# Fitting a helical minibinder to a DUF4232 protein

How can one small protein complement a surface where positive charges sit beside aromatic rings? Arginine and lysine invite acidic partners, tryptophan offers a broad face for nonpolar contact, and histidine can either hydrogen-bond or stack. The DUF4232 domain-containing protein from Amycolatopsis presents all four across its strands and loops.

The target sequence, which may be one domain of the protein: MTASGLPACPASQLSGRLRPGSPEVGHRRATLEVTNRGDSPCALNGYGDLRLLGADARTVPTDAWRQPHPAATEVVLDPGEAAVRELRWSARPGKGEPADGPCQPEAVRLEVTPPDQAESFGVPWSLGPVCRGGWIAGGAFTESTSNARP

The starting binder, a helical protein of 92 residues: GELSEEEQEELDIAWSEFMDFMMEDEDIVSYAKKDKKFKKLVKNMSEDEIYDFVDDVQKEYMKKLDKNPKIPPSPDNFYKFLEKKLKEKAAQ

The predicted pose of the binder on its target:
Amino acid sequence: MTASGLPACPASQLSGRLRPGSPEVGHRRATLEVTNRGDSPCALNGYGDLRLLGADARTVPTDAWRQPHPAATEVVLDPGEAAVRELRWSARPGKGEPADGPCQPEAVRLEVTPPDQAESFGVPWSLGPVCRGGWIAGGAFTESTSNARP
Amino acid sequence: GELSEEEQEELDIAWSEFMDFMMEDEDIVSYAKKDKKFKKLVKNMSEDEIYDFVDDVQKEYMKKLDKNPKIPPSPDNFYKFLEKKLKEKAAQ
């Protein structure tokens, strides 16, 4: 149960997509948008977990980090509503990684475990290798808001 | 009240830049190997041991910042924390 008295969103009630940000040298950014595809409200509070998967459902090394600002707050999702996490990751090879080819095996899927849940759902990943052993950081879930993107 | 929009944007920028700094563990390790003070503290550690220790300290420091998310993060304060942890290790 969450502070609102609603159940925490189970993975089976969620779907997600990634909206890439502008590319930068050495670093990449994307918005993970997660939608309540069920028929009842639920809540998200915090971070959950992320794991990168390759083409054969093999785990790609992943080292997920939490960005603690803005502070986590509860996000209530009515059916059809979305929450977002802002993600960033390294595109610069880390310790022991090839400098002249892909730093890691390329992921094809991001496996997302919602806060306080054991089960996950998948999101297609087409954003390239995640370097430094899969170093990927994100803020907590926040309400989906308009931003300045065209 | 709370932070102004301008102050909030500055904090967002500081966190974004700090997370980029934390990603660059090669630069942090290189600094520790070259800086006069840190060089002495890591003298008996292999490069892999330094990377692993920095990773542990980064995680501990992030937990510390999670308790106070309105305080802007700072690379200088990270290096002070790293120095403290290296001195604690050397005293054991």

Nothing here is measured in a laboratory; the structures and all effects on binding are computed. Each mutant is made from the current lead and compared with it, and its edits are dropped unless it becomes the new lead. Edits always refer to the binder, and target residues are identified as such.

## The target's strands and neighboring loops

The first mutant combines Trp15His and Asp20Gln in helix 1. Trp15 lies against target Gln67, Pro68 and His69, while Asp20 touches target His27 and forms salt bridges with target Arg29 and Arg88. The modelled interaction gets weaker. His15 no longer reaches target Gln67, and Gln20 only grazes the surface, with neither salt bridge. Both the smaller ring and the missing charge could contribute.

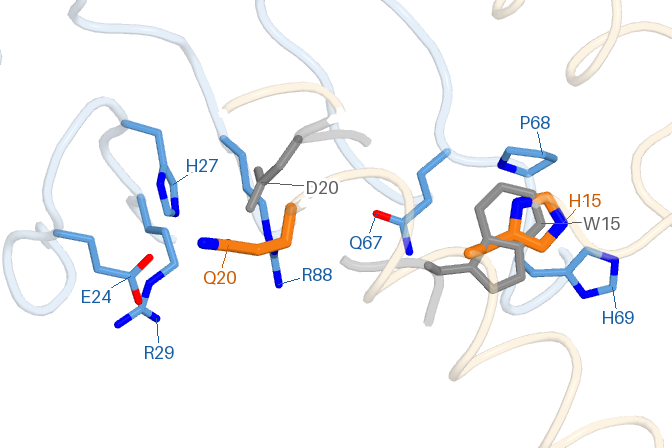
Trp15His and Asp20Gln near target His27, Arg29, Gln67 to His69 and Arg88, with old side chains gray, new ones orange and target residues blue. These views use one predicted model apiece and draw its polar contacts as dashes; the text follows the consensus of the predictions, so the two can differ.

Asp25Glu lengthens a helix 2 side chain that pairs with target Arg132, and Pro69Met replaces a loop residue whose backbone hydrogen-bonds to target His69. The pair is predicted to be harmless, though no improvement. Glu25 keeps the salt bridge, while Met69 keeps the hydrogen bond and adds contact with target Pro68. The carboxylate and the backbone both survive, which may explain the tolerance.

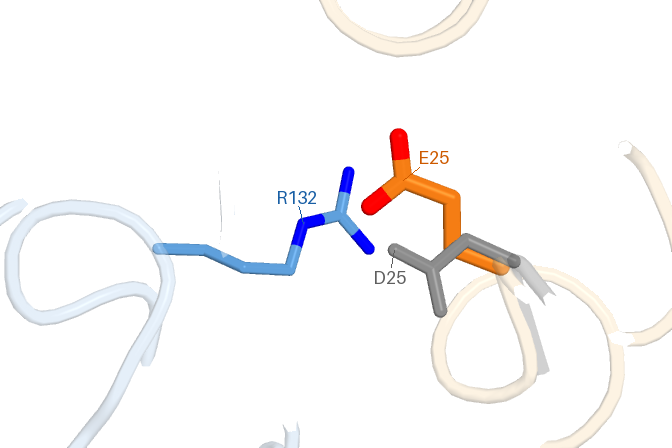
Asp25Glu beside target Arg132, with the old binder laid onto the new pose.

In helix 4, Gln58 hydrogen-bonds to target Arg132 and Lys59 rests on target Trp65. With Gln58Met and Lys59Ile, predicted binding is about the same. The binder shifts, Met58 finds no steady partner, and Ile59 settles against target Arg132 and Trp135. New nonpolar contact may offset the lost hydrogen bond.

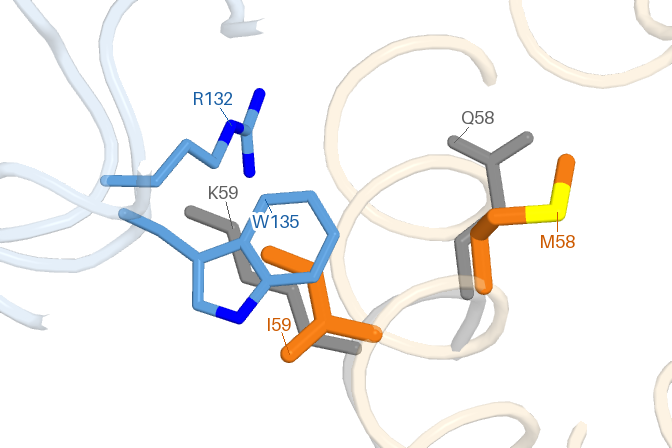
Gln58Met and Lys59Ile with target Arg132 and Trp135, the old binder laid onto the new pose.

Gln58Ala removes the same hydrogen-bonding group, this time alongside Met19Tyr, at a helix 1 position touching target Gln67, Arg88 and Trp135. This mutant is predicted to bind more weakly. Ala58 has no steady contact. Tyr19 gains a hydrogen bond to the backbone of target Arg66 and reaches target Ala137, but leaves Trp135. Since the previous mutant tolerates losing Gln58, suspicion falls on the tyrosine, whose rigid polar ring may fit less well than methionine.

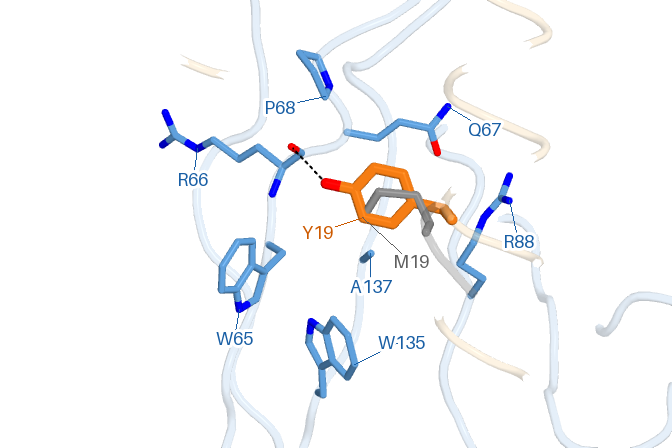
Met19Tyr among target Trp65 to Pro68, Arg88, Trp135 and Ala137.

Met23Thr shortens a helix 1 side chain that spans target His27, Arg88, Trp89, Ser90 and Trp135. Its partner edit, Asp55Ala in helix 4, removes an acid that just brushes target Arg132. The combination is computed to be unfavorable. Thr23 retains only target Trp135, and Ala55 makes a glancing contact with target Trp65. Threonine is probably too short to cover this patch, although the lost acid may also matter.

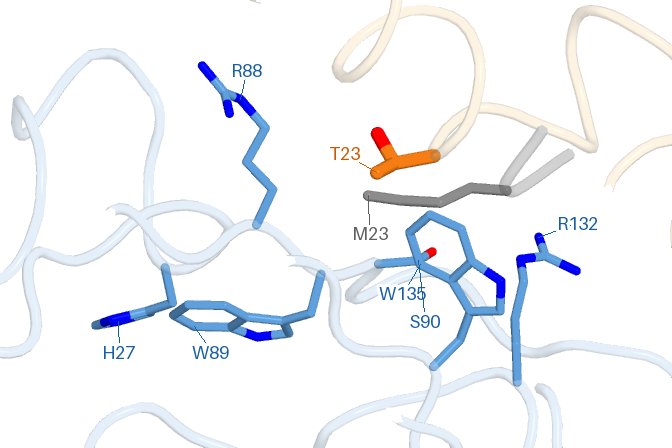
Met23Thr with target His27, Arg88 to Ser90, Arg132 and Trp135.

## The rim of the interface

Tyr51Leu in helix 4 and Pro75Lys in helix 5 change two residues with no steady target contact. The modelled interaction gets stronger, and this mutant becomes the current lead. Leu51 meets target Gly94, while Lys75 still has no partner. Elsewhere, binder Asp56 gains a salt bridge to target Lys95 and binder Asp25 loses target Arg132. Glycine leaves its backbone exposed, so leucine may fit closely there, but an indirect effect of Lys75 cannot be excluded.

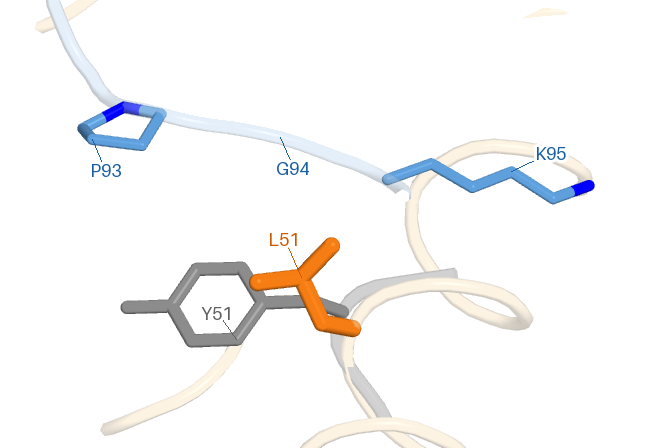
Tyr51Leu beside target Pro93, Gly94 and Lys95, with the old binder laid onto the new pose.

In this lead, binder Asp12 in helix 1 touches target His69 and Pro70, and binder Glu24, in the loop after that helix, touches target Arg28. Together, Asp12Asn and Glu24Arg are predicted to be harmful. Asn12 keeps only target Pro70, while Arg24 forms a salt bridge with the target's own Glu24. That bridge may not repay the cost of removing two acids and adding a positive charge near an arginine-rich surface.

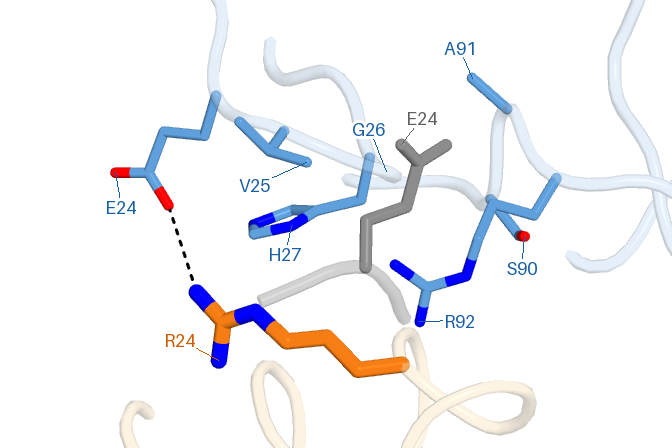
Glu24Arg near target Glu24 to His27 and Ser90 to Arg92.

Asp27Lys reverses a helix 2 charge that has no steady partner, and Leu51Gln puts an amide in place of the leucine on target Gly94. Binding is predicted to weaken. Lys27 also lacks a steady contact, and Gln51 leaves the glycine, only skimming target Arg92. This fits a preference for leucine's nonpolar shape, though the charge reversal could act at a distance.

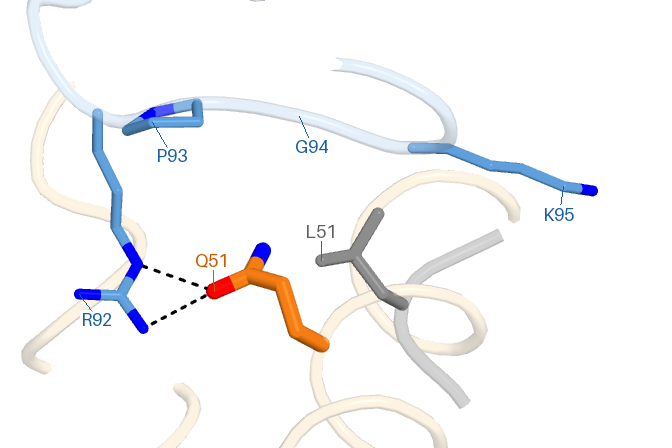
Leu51Gln beside the target loop from Arg92 to Lys95.

Leu11Phe and Asp12Ser alter helix 1 neighbors that both touch target His69, with Asp12 also meeting target Pro70. The model finds the pair unfavorable. Phe11 still lies on the histidine, but Ser12 has only faint contacts. The larger ring gains no new partner and may not make up for its shortened, uncharged neighbor.

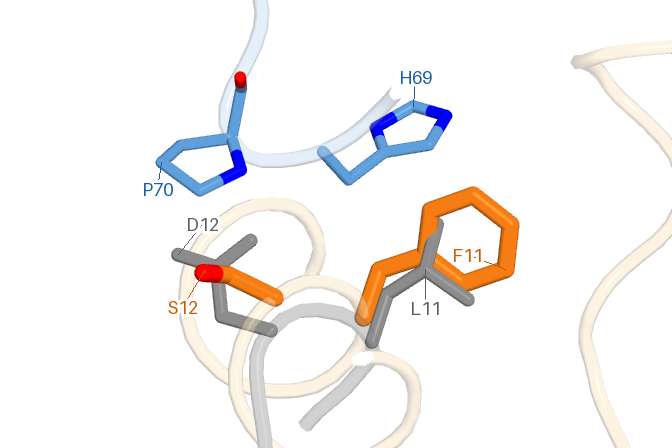
Leu11Phe and Asp12Ser with target His69 and Pro70.

Glu24Leu and Asp25Leu replace two consecutive acids, the first touching target Arg28 and the second now without a steady partner. The mutant is predicted to bind more tightly and takes over as the current lead. Leu24 rests on target His27 and Leu25 on target Arg132, while binder Asp20 and Met23 also gain contacts with His27. Neither acid was in a salt bridge, so the extra packing probably comes cheaply. Arginine's hydrocarbon stem and flat head can both accept a nonpolar neighbor.

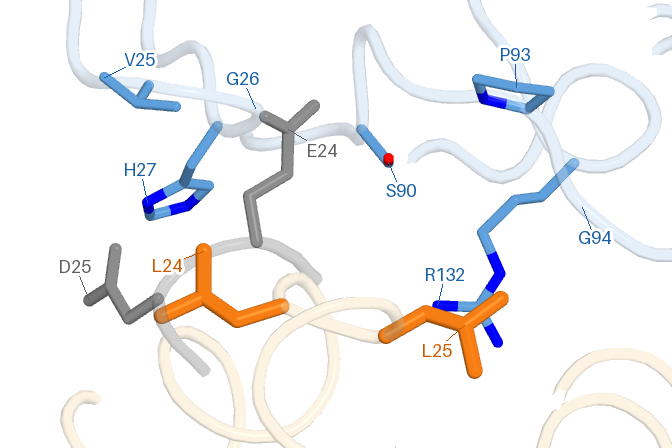
Glu24Leu and Asp25Leu with target Val25 to His27, Ser90, Pro93, Gly94 and Arg132.

## The contact faces of helices 1 and 4

Met19Gln and Asp20Asn introduce adjacent amides. In the current lead, Met19 touches target Gln67 and Arg88, and Asp20 hydrogen-bonds to target His27 while bridging target Arg29 and Arg88. The modelled interaction gets much weaker. The pose shifts, and although Gln19 hydrogen-bonds to target Arg88, Asn20 has no steady contact. Asparagine is nearly the shape of aspartate, which suggests that the charge matters, but the loss of methionine may share the blame.

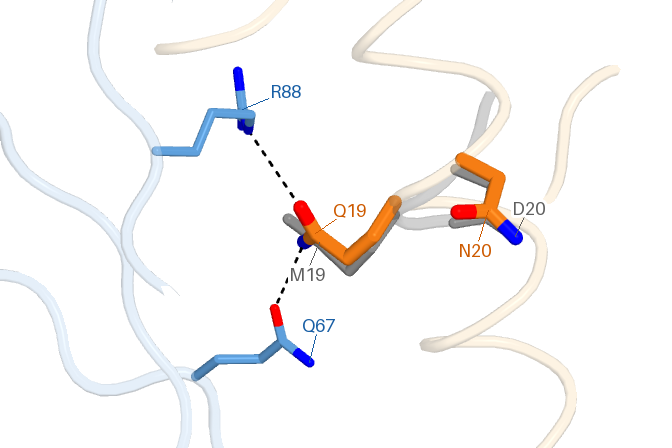
Met19Gln and Asp20Asn with target Gln67 and Arg88, the old binder laid onto the new pose.

Leu51Glu and Asp52Asn move a negative charge one place along helix 4, where Leu51 touches target Gly94 and Asp52 touches target Lys95. The result is computed to be highly unfavorable. Asn52 stays against the lysine, but Glu51 has no steady partner. Binder Asp55 also loses its hydrogen bond to that lysine's backbone, and binder Asp56 loses contact with it. As with glutamine, a polar side chain at position 51 seems to loosen the hold on this loop.

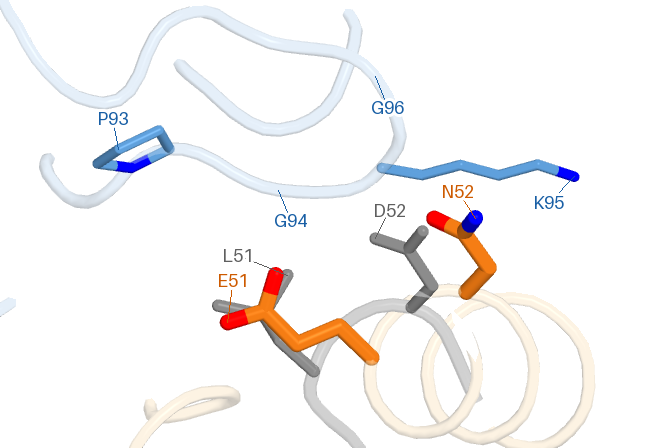
Leu51Glu and Asp52Asn along target Pro93 to Gly96.

Asp20Asn returns with Met23Arg, changing both the acid between target Arg29 and Arg88 and the methionine on target His27, Arg88, Trp89 and Trp135. Far weaker binding is predicted. The model cannot place this binder with confidence, so no new contacts can be assigned. Repulsion is a plausible cause, since the edits remove a negative charge and add a positive one beside target Arg88.

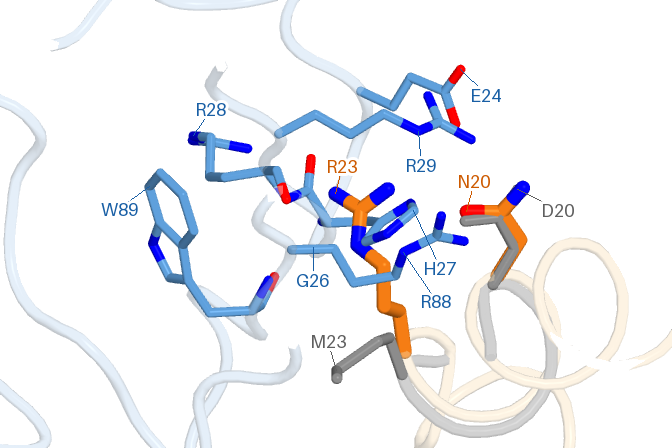
Asp20Asn and Met23Arg near target Gly26 to Arg29, Arg88 and Trp89, with the mutant laid onto the earlier design's pose.

Asp12Glu extends a side chain that now touches only target Pro70. Asp55Val replaces one that, in this lead, forms a salt bridge with target Arg132 and a hydrogen bond to the backbone of target Lys95. The pair is predicted to be very harmful. Glu12 just grazes target His69, Val55 just grazes target Trp65, and binder Leu51 comes away from target Gly94. Valine can make neither of aspartate's polar bonds, making it the likelier cause.

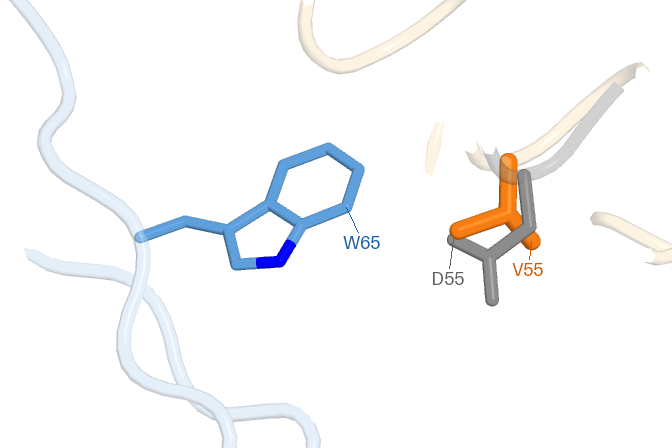
Asp55Val near target Trp65, with the old binder laid onto the new pose.

Asp12Pro and Trp15Thr change the residues facing target Pro70 and target Gln67 to His69, respectively. The computed interaction weakens. Pro12 keeps its contact, while Thr15 loses target Pro68. Like histidine before it, threonine covers less of this loop than tryptophan does. Proline may also strain the helix, since it lacks a backbone hydrogen-bond donor.

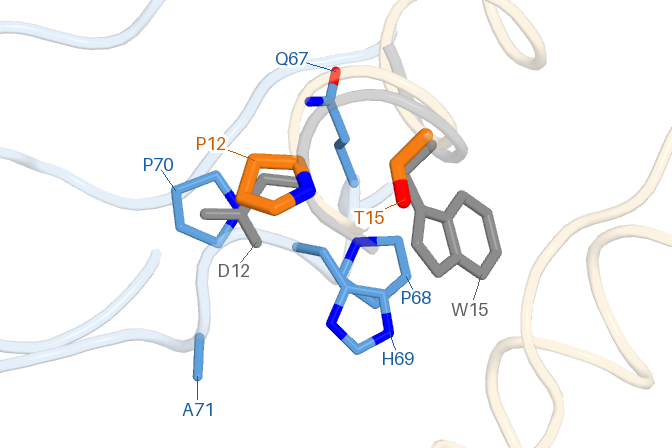
Asp12Pro and Trp15Thr along target Gln67 to Ala71.

## Around target His27 and Trp135

Met23Leu and Leu25Ile exchange one nonpolar side chain for another. Met23 touches target His27, Arg88, Trp89 and Trp135, and Leu25 touches target Arg132. This mutant is expected to bind more weakly. Ile25 keeps its partner, while Leu23 gains target Ser90 but loses Trp135. Leucine may lack the reach to span the patch, and isoleucine's branch near the backbone may suit a helix less well.

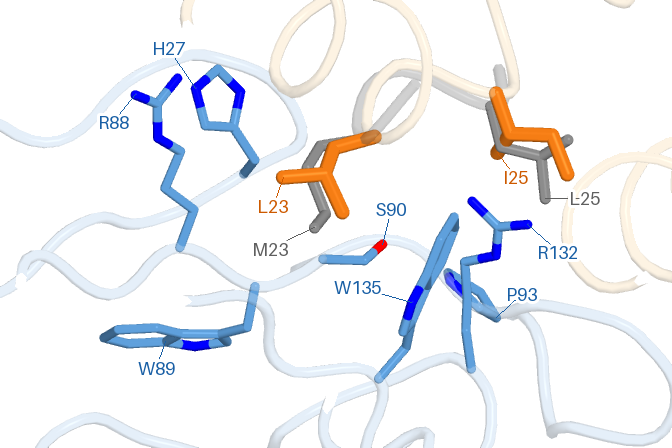
Met23Leu and Leu25Ile with target His27, Arg88 to Ser90, Pro93, Arg132 and Trp135.

Leu24Asp puts an acid where leucine rests on target His27, and Met62Leu changes a helix 4 residue lying on target Trp65. The edits are predicted to be helpful, and both pass into the new lead. Asp24 keeps the histidine contact and adds a hydrogen bond. Leu62 touches target Trp65 and Trp135, binder Met19 now meets both rings, and binder Trp15 reaches Trp65. Either the hydrogen bond or this fuller nonpolar cluster could explain the gain. Position 24 evidently need not be nonpolar, and engaging His27 may be what counts.

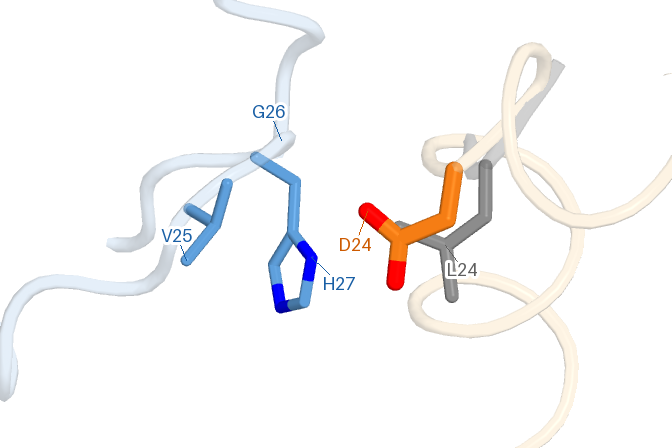
Leu24Asp beside target Val25, Gly26 and His27.

Gln8Glu changes a helix 1 residue that now has no steady contact. Met23Phe places a ring where methionine touches target His27, Arg88, Trp89, Ser90 and Trp135. Predicted binding is essentially unchanged, so the current lead stays. Glu8 hydrogen-bonds to target His69, and Phe23 keeps all five partners and adds target Ala137, while binder Met22 loses its backbone hydrogen bond to target Arg132. Phenylalanine appears large enough to cover the patch, though the gains and losses may cancel.

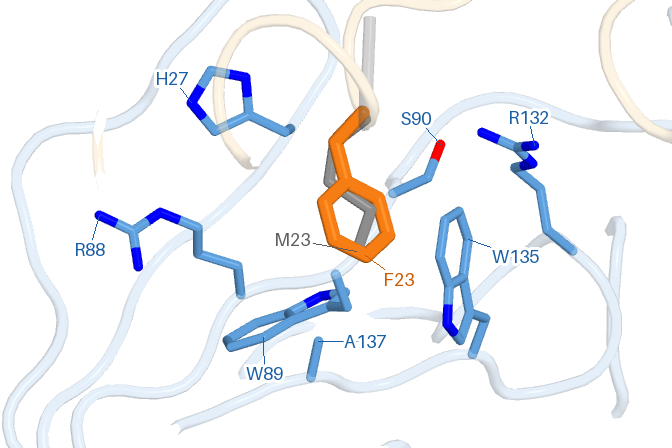
Met23Phe with target His27, Arg88 to Ser90, Arg132, Trp135 and Ala137.

## The complete interface

The best design is the lead produced by Leu24Asp and Met62Leu. Relative to the start, it carries Glu24Asp, Asp25Leu, Tyr51Leu, Met62Leu and Pro75Lys. It is predicted to bind far more tightly, and its interface is modelled with confidence.

Its sequence: GELSEEEQEELDIAWSEFMDFMMDLEDIVSYAKKDKKFKKLVKNMSEDEILDFVDDVQKEYLKKLDKNPKIPPSKDNFYKFLEKKLKEKAAQ

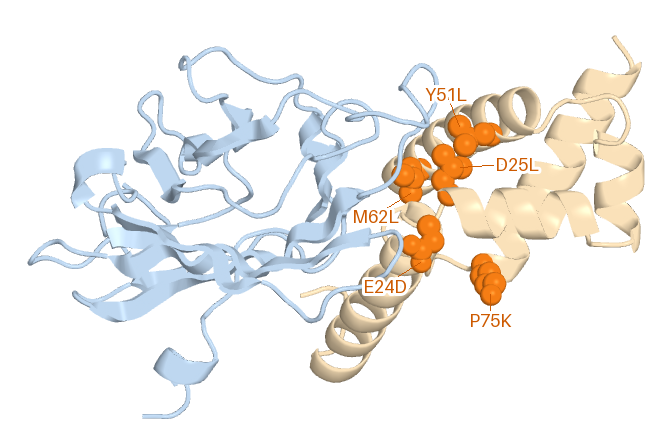
The final complex, with the target pale blue, the binder pale orange and side chains that differ from the start as orange spheres.

## What this target wants from a binder

Because the edits come in pairs, each preference is an inference. The predictions favor a nonpolar center, with binder Trp15 along target Gln67 to His69, Met19 and Leu62 against target Trp65 and Trp135, and a long or aromatic side chain at position 23 reaching from target His27 to Trp135. Methionine serves there, and phenylalanine appears tolerated.

Around that center, they favor acids with definite partners: binder Asp20 with target Arg29 and Arg88, Asp55 with target Arg132 and the Lys95 backbone, and Asp24 with target His27. Leucines suit the rim, at position 25 against target Arg132 and position 51 against target Gly94. Binder positions 58, 59 and 69 allow some variation.

The predictions argue against neutralizing binder Asp20 or Asp55, shrinking Trp15 or Met23, putting polar side chains at 19 or 51, and placing arginine at 23 or 24. Every mutant that replaces Asp12 also has weaker predicted binding, so it is safest kept. On this positively charged site, the model favors acids that reach a partner and close nonpolar packing between them.